# Reshaping a nanobody against primosomal replication protein N

The starting design is a nanobody directed at primosomal replication protein N from Pseudomonadota.

Target sequence: MNCITLSGKLVERKALRYTPAGVAVSEGWLQHSSSQIESGVERLVEVEIAVVALGENARWLQAAPLGGAVKLTGFLAAKSRNSKAPVLHVNTLEFLEGNENGSILQEEG

Starting nanobody: QVQLVESGGGLVQAGGSLRLSCAASGFDVTNALFAWYRQAPGKEREWVAAIFFSNGKTKYADSVKGRFTISRDNAKNTVYLQMNSLKPEDTAVYYCYVVARDTYWGQGTQVTVSA

This is the structural model for those sequences.
């Protein structure tokens, strides 16, 4: 199973590009912050992860406001076969509630 | 030649309605996403609503949900923004933004909502 759900702010986004087969590709960075319980102790978790979307999802990611909150589902893959850096490949994308021009992300416990 | 022709802006009293149009030509709209952005004086441009042209899927900013409706007319390659229950804070220049093979911005249309 390789299924990731992650919410955060879309803090960076590259210009739309295309594969040799003509499939649209949008690339960006998701900044996540949450409070987690780990071994009985509350911990602030912060992480930035590269994200990539293809096809229709590429157009939605390209149109999403920078700094806006999004919820992504997808899978992790390596940036390249010579890299341990993960990239989140988007299967679904939602703009989050409470999201006006910069949006307040509601935490789900 | 790519063209985005925006229309429907104007002056309206609070509580009123306007319908904006964004007519597209010169590119394939099949896999295009159309979005409306707006920019009030002294503010950054903000996203309002979007529609994926071929399947009609929509998303809305929270500030306009329930008041604004985005729609499309496949035969005319046109996207509409129906704006109801307008408020003075909706005053802005409204821009059509299209993500197709490339991205395109319209020139904008002024919407002014008086108290």
């Amino acid at each position: 199973m390789n299924c990731i759900t992650l919410s955060g702010k879309l803090v960076e986004r590259k210009a739309l590009r295309y594969t040799p087969a003509g499939v649209a590709v949008s690339e960006g960075w998701l900044q996540h912050s949450s409070s987690q319980i780990e071994s009985g102790v509350e911990r602030l978790v912060e992480v930035e992860i590269a994200v990539v979307a293809l096809g229709e999802n590429a157009r939605w990611l390209q149109a999403a406001p920078l700094g806006g909150a999004v919820k992504l589902t997808g899978f992790l893959a390596a940036k390249s076969r010579n890299s341990k850096a993960p990239v989140l490949h988007v299967n679904t994308l939602e703009f989050l509630e409470g999201n006006e021009n910069g949006s307040i992300l509601q935490e789900e416990g | 030649q790519v063209q985005l022709v925006e229309s429907g802006g104007g002056l309206v009293q609070a509580g009123g309605s306007l319908r904006l149009s964004c007519a597209a030509s010169g590119f394939d709209v099949t896999n295009a996403l159309f979005a409306w952005y707006r920019q009030a004086p002294g503010k950054e441009r903000e996203w309002v609503a979007a529609i994926f042209f071929s399947n009609g899927k929509t998303k809305y900013a929270d500030s306009v949900k329930g008041r604004f409706t985005i729609s499309r007319d496949n035969a005319k390659n046109t996207v509409y923004l129906q704006m109801n229950s307008l408020k003075p804070e909706d005053t802005a220049v409204y821009y059509c933004y299209v993500v197709a093979r490339d991205t395109y911005w319209g020139q904008g249309t002024q919407v002014t909502v008086s108290a």

Numbering runs sequentially along each chain, without an antibody scheme, and residues belong to the nanobody unless marked as the target's. All three CDR loops gather around the target helix bearing E56, R59, W60 and A63. CDR3 also reaches target Y18, while framework W47 rests on target P65 and F95.

Every structure and binding outcome here is computed, with no experiment behind it. Each variant is built on the baseline, the best design so far, and compared with it.

## Variant 1

N31 in CDR1 makes a backbone hydrogen bond with target R59, and D102 in CDR3 grazes target Y18. What is the expected outcome of N31Q with D102G?

Prediction: Probably unchanged binding. Both contacts persist, suggesting that neither needs the original side chain. The baseline stays.

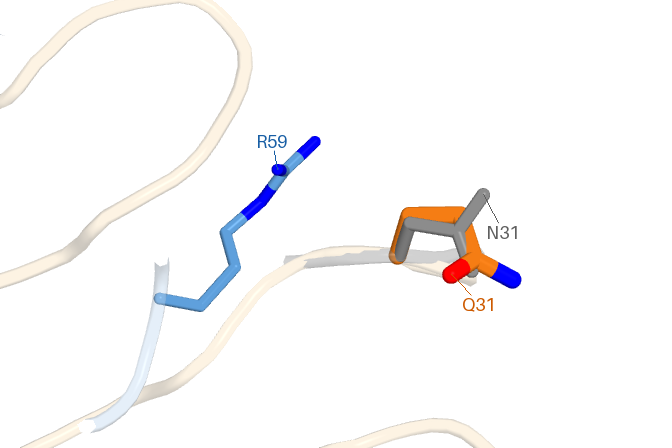
N31Q beside target R59, with the old side chain gray, the new one orange and target residues blue. Only one of the repeated predictions is pictured each time, with dashes for its possible hydrogen bonds; some don't hold up in repeat predictions, and the text doesn't count them.

## Variant 2

In CDR2, F52 lies against target E56, R59 and W60, and K59 against target W60 and F95. With F52R and K59W, is binding tightened or loosened?

Prediction: Greatly loosened, by the look of it. No reliable pose emerges. Arginine may be repelled by target R59, and tryptophan may be too bulky.

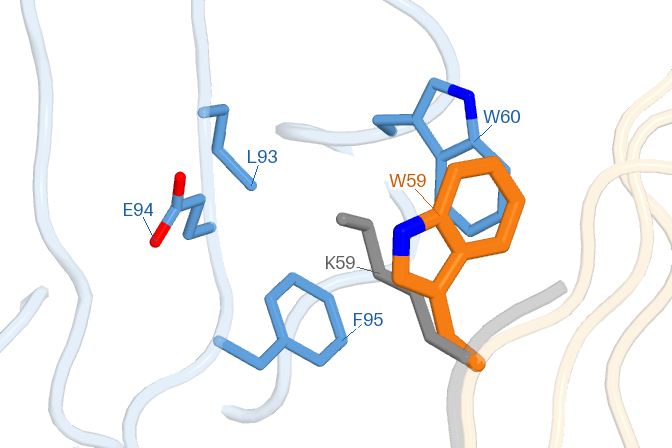
K59W overlaid on the baseline pose, near target W60 and F95.

## Variant 3

L33 in CDR1 touches target R59, W60 and A63, while K59 meets target W60 and F95. Where does L33P with K59W stand?

Prediction: Far behind the baseline. The nanobody cannot be placed with confidence. Proline may distort CDR1, and the tryptophan is again a suspect.

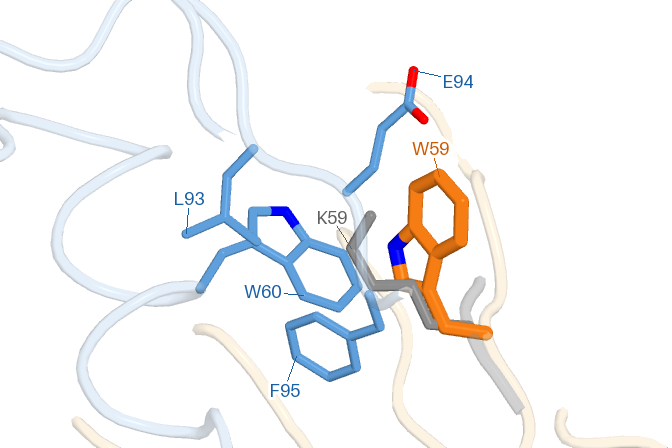
K59W superimposed on the baseline pose, with target W60, L93, E94 and F95.

## Variant 4

N31 and L33 both contact target R59, and L33 also reaches target W60 and A63. Is N31E with L33Y going to bind worse?

Prediction: Yes, worse. The pose shifts: Y33 packs against target A63 and hydrogen-bonds to its backbone, but E31 only brushes target R59. Y97 gains bonds to target Q62, and Y37 trades target A63 for L66. W47 loses target F95 and A50 loses target W60, which probably costs more than the new bonds return.

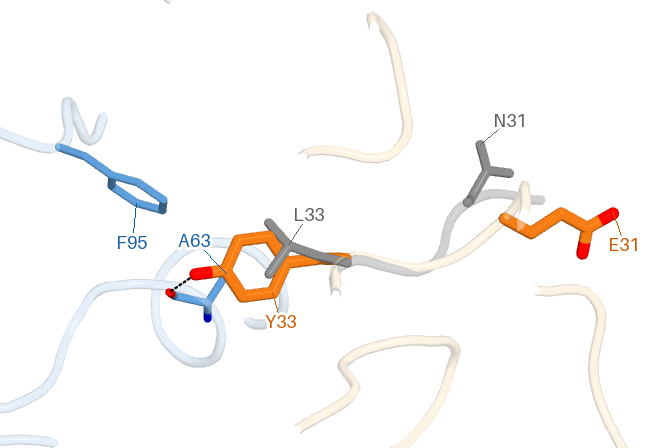
L33Y and N31E near target A63 and F95, with the old nanobody laid onto the new pose.

## Variant 5

K59 leans on target W60 and F95, and V99 in CDR3 on target R59, Q62 and A63. What is expected of K59I with V99E?

Prediction: Probably much diminished binding. There is no dependable pose. Burying a charge in valine's place may be costly, and branched isoleucine may fit poorly.

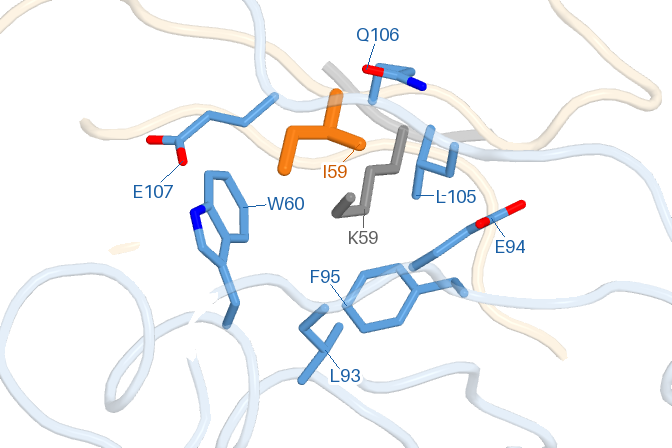
K59I with target residues including W60, L93, E94 and F95.

## Variant 6

The same two residues, K59 by the target's aromatic rings and V99 on its helix, are replaced again. Do K59I and V99S tighten or loosen binding?

Prediction: Apparently they loosen it greatly. The pose is again uncertain, so charge at 99 cannot explain both results. The shared isoleucine or the loss of valine's packing could.

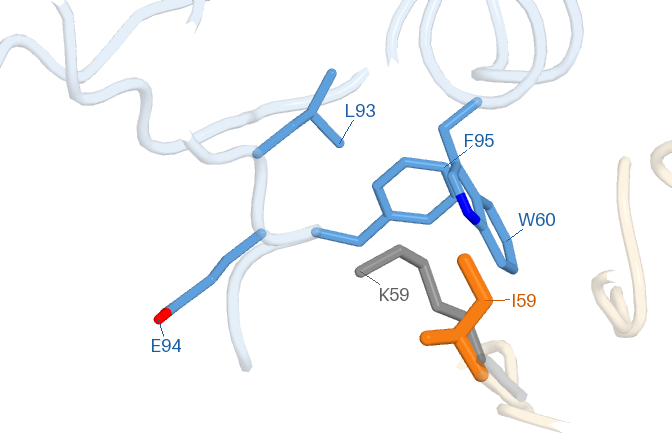
K59I overlaid on the baseline pose, near target W60 and F95.

## Variant 7

L33 spans target R59, W60 and A63, and K59 contacts target W60 and F95. Where does L33A with K59Q stand?

Prediction: Ahead of the baseline. Q59 keeps lysine's contacts, adds target E94 and hydrogen-bonds to the backbone of target L93 and F95. Its amide, both donor and acceptor, seems well suited to this strand. A33 retains only target R59, while Y37 gains packing on target P65 and Y97 on target A63. Both replacements enter the baseline.

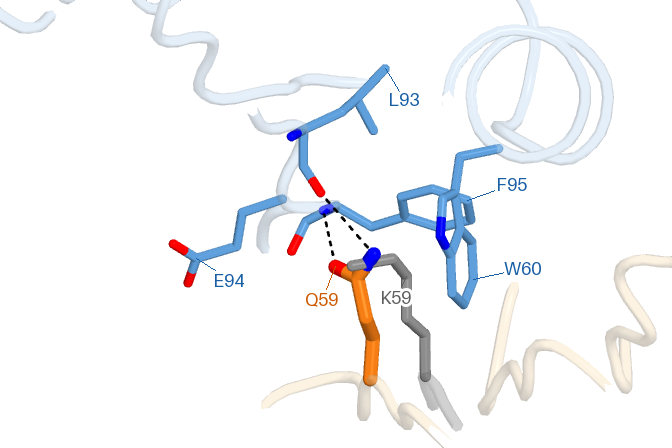
K59Q among target W60, L93, E94 and F95.

## Variant 8

A33 now touches target R59, and I51 in CDR2 skims target W60. Is A33L with I51L going to bind worse?

Prediction: No, about equally. The pose shifts and L33 regains target W60 and A63, while L51 stays marginal. This hints that Q59 drives the previous gain, though I51L clouds the comparison. Neither replacement is kept.

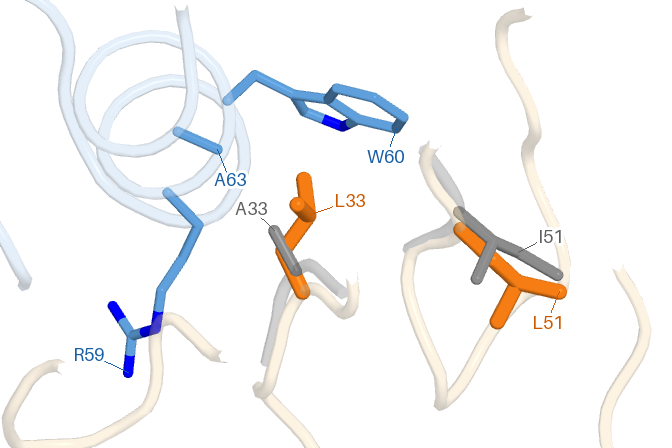
A33L and I51L beside target R59, W60 and A63.

## Variant 9

In CDR3, Y97 rests on target A63, and D102 has no lasting contact. What is the expected outcome of Y97L with D102A?

Prediction: Probably improved binding. L97 still meets target A63, A102 grazes target Y18, and Y37 gains a hydrogen bond to the backbone of target A64. The smaller leucine may let the framework settle closer, or shedding a negative charge may suit this acidic target. Both replacements join the baseline.

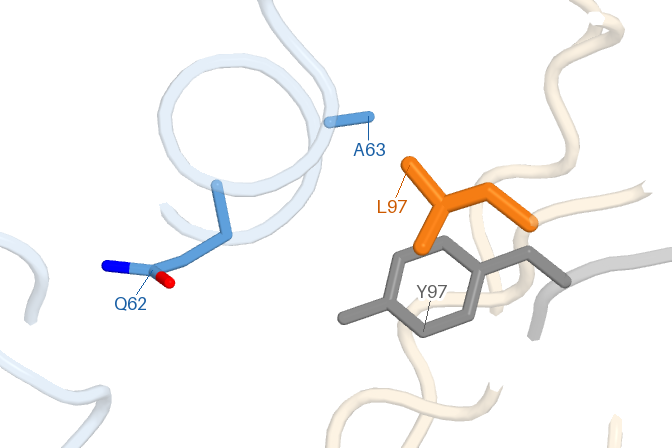
Y97L next to target Q62 and A63.

## Variant 10

F52 covers target E56, R59 and W60, and nearby K57 forms a salt bridge with target E56. With F52H and K57F, is binding tightened or loosened?

Prediction: Much loosened, it seems. F57 packs against target W60 and A50 gains target F95, but the salt bridge disappears. H52's packing and N31's bond with target R59 go too. Extra nonpolar contact apparently cannot cover these losses.

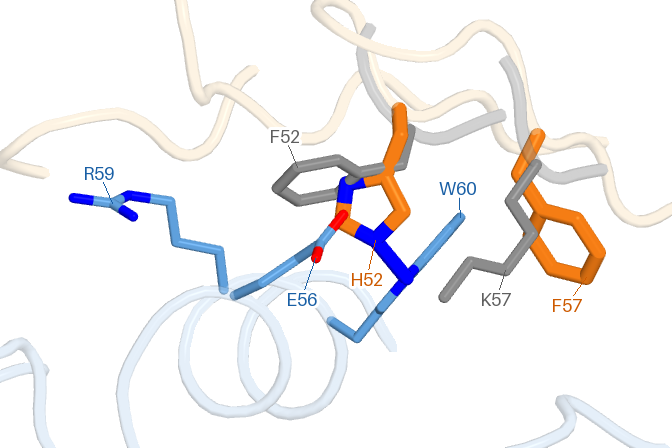
F52H and K57F with target E56, R59 and W60.

## Variant 11

F52 sits on target E56, R59 and W60, and L97 on target A63. Where does F52W with L97T stand?

Prediction: Far behind the baseline. No convincing pose is found. Tryptophan may overfill its site, or threonine may be too short and polar to replace leucine.

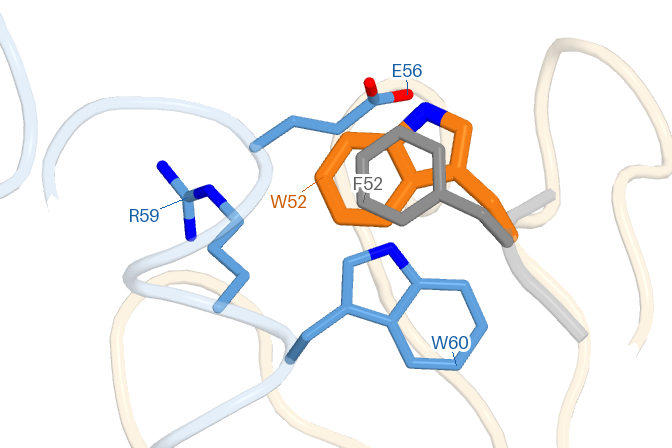
F52W near target E56, R59 and W60.

## Variant 12

N31 bonds to target R59, while R101 in CDR3 lies against target Y18 and makes a backbone hydrogen bond with it. Is N31S with R101T going to bind worse?

Prediction: Yes, worse. S31 keeps its bond, but T101 scarcely reaches target L16 and Y18. Losing arginine's long side chain against the tyrosine is the likelier cause.

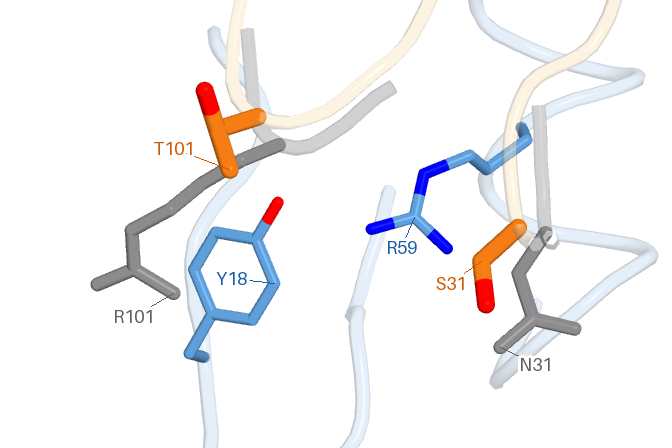
R101T and N31S with target Y18 and R59.

## Variant 13

A32 in CDR1 brushes target R59, and F52 contacts target E56, R59 and W60. What is expected of A32S with F52L?

Prediction: Probably diminished binding. S32 has no steady contact, L52 misses target R59, and R101 loses its hold on target Y18. Leucine may cover the helix less well than a flat ring.

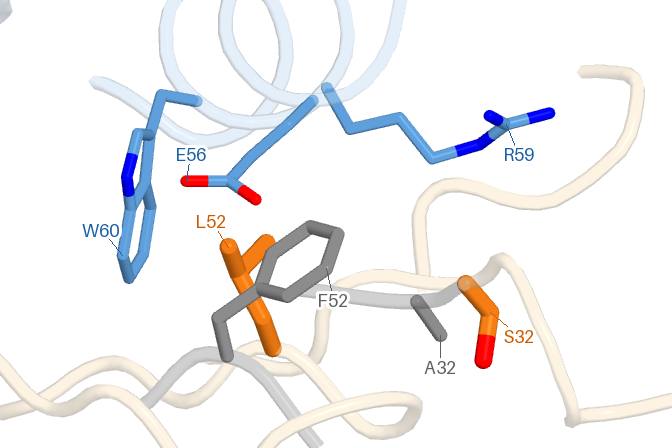
F52L and A32S beside target E56, R59 and W60.

## Variant 14

F52 rests on the target helix, while A102 just reaches target Y18. With F52Y and A102V, is binding tightened or loosened?

Prediction: Seemingly neither. Y52 keeps target E56, R59 and W60, presumably because its ring matches phenylalanine's. V102 makes no steady contact. The baseline stays.

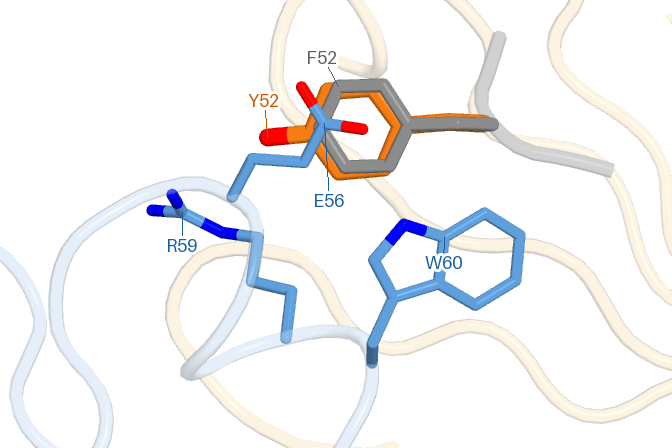
F52Y against target E56, R59 and W60.

## Variant 15

A50 in CDR2 touches target W60, which F52 covers along with target E56 and R59. Where does A50V with F52Y stand?

Prediction: Far behind the baseline. V50 adds target F95, but Y52 loses target R59 and Y37 loses its bond to target A64. Since tyrosine is tolerated in variant 14, valine's bulk probably props the surfaces apart.

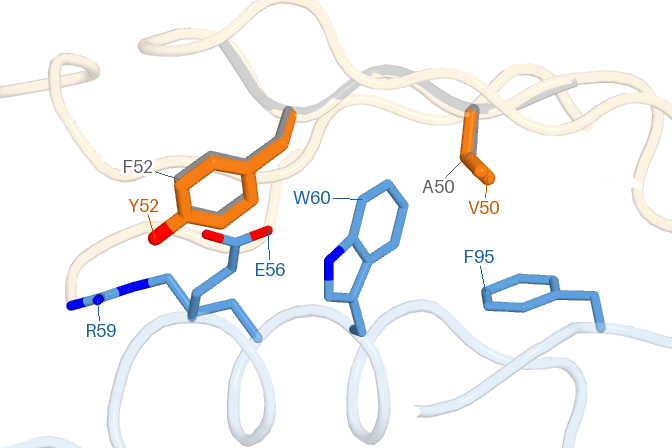
F52Y and A50V near target E56, R59, W60 and F95, with the old nanobody laid onto the new pose.

## Variant 16

A33 contacts target R59, and I51 lightly touches target W60. Is A33P with I51L going to bind worse?

Prediction: Yes, far worse, with no trustworthy pose. I51L is tolerated in variant 8, whereas both variants carrying P33 fare badly. Proline, which restricts the backbone and lacks an amide hydrogen, is the likely culprit.

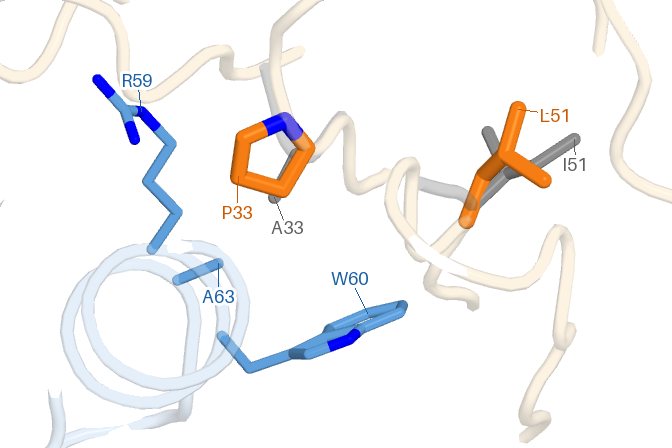
A33P and I51L overlaid on the baseline pose, near target R59, W60 and A63.

## Variant 17

Backbone hydrogen bonds link N31 to target R59, and A100 in CDR3 to target Y18 and R59. What is the expected outcome of N31Q with A100Q?

Prediction: Probably diminished binding. Those bonds survive, so the local contacts do not explain it. Framework E46 comes close to target E97, which may add repulsion.

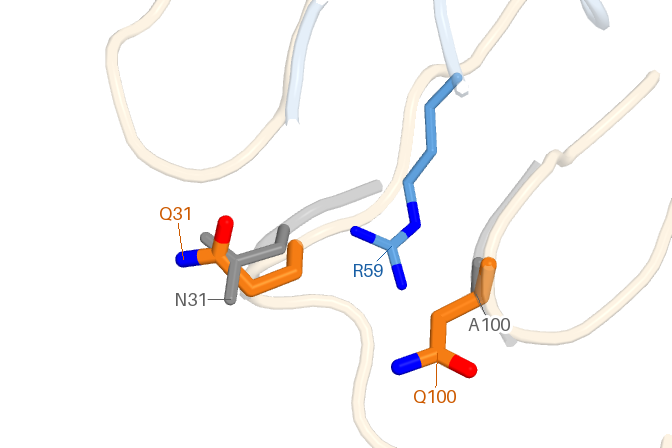
A100Q and N31Q around target R59.

## Variant 18

A100 bonds to target Y18 and R59, and R101 also holds target Y18. With A100V and R101Y, is binding tightened or loosened?

Prediction: Loosened, by the look of it. V100 keeps its backbone bonds, but Y101 only skims target L16 and Y18, and Y37's bond to target A64 is lost. As in variant 12, removing arginine may be responsible.

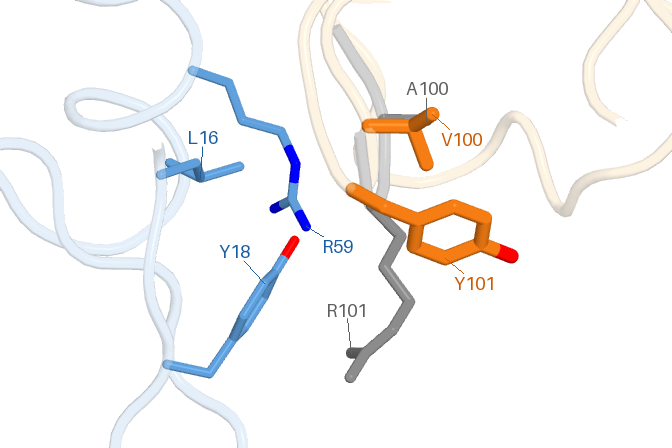
A100V and R101Y with target L16, Y18 and R59.

## Variant 19

F52 packs against target E56, R59 and W60, and A100 bonds to target Y18 and R59. Where does F52L with A100S stand?

Prediction: Behind the baseline. Both new residues lose target R59, although A50 gains target F95. A weaker hold on that arginine is a plausible reason.

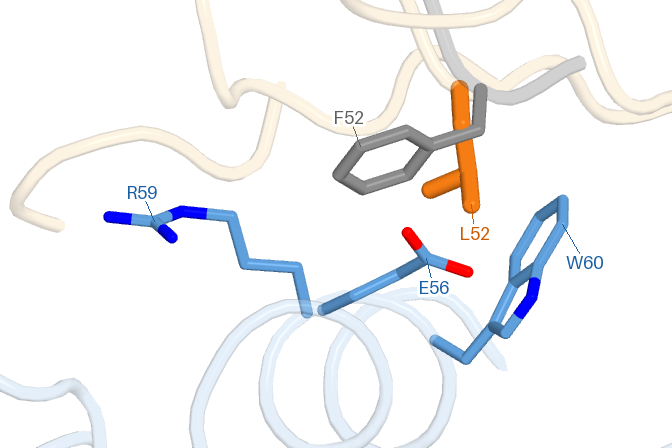
F52L beside target E56, R59 and W60.

## What this target wants from a binder

The best design is variant 9, carrying L33A, K59Q, Y97L and D102A. It is predicted to bind far better than the start, with a confidently modelled interface.

Final nanobody: QVQLVESGGGLVQAGGSLRLSCAASGFDVTNAAFAWYRQAPGKEREWVAAIFFSNGKTQYADSVKGRFTISRDNAKNTVYLQMNSLKPEDTAVYYCLVVARATYWGQGTQVTVSA

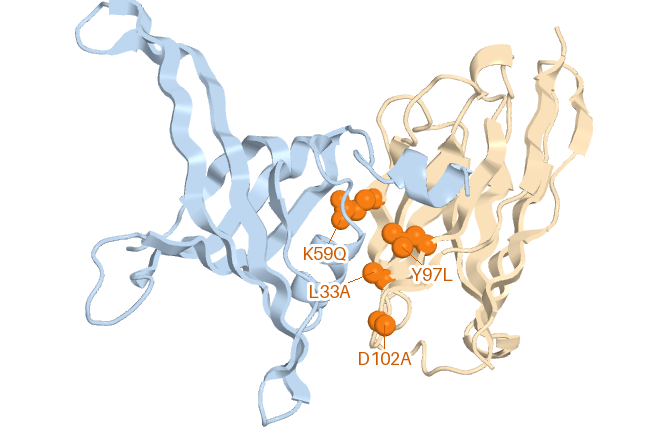
The final complex, with the target pale blue, the nanobody pale orange and the replaced side chains as orange spheres.

On the target helix, the predictions favor phenylalanine or tyrosine at 52, covering target E56, R59 and W60, with N55 and positively charged K57 pairing with target E56. Small alanine at 50 and nonpolar L97 and V99 complete the packing. On the target strand, they favor glutamine at 59 for its bonds to the backbone of target L93 and F95. A100 and the long R101 hold target Y18, while framework Y37 bonds to target A63 and A64 and W47 covers target P65 and F95.

Positions 31 and 102 appear more forgiving, and 33 accepts alanine or leucine. The predictions disfavor proline or tyrosine at 33, added bulk at 50, tryptophan or isoleucine at 59, and the other replacements tried at 52, 57 and 99 through 101. Because replacements come in pairs, each of these preferences remains an inference.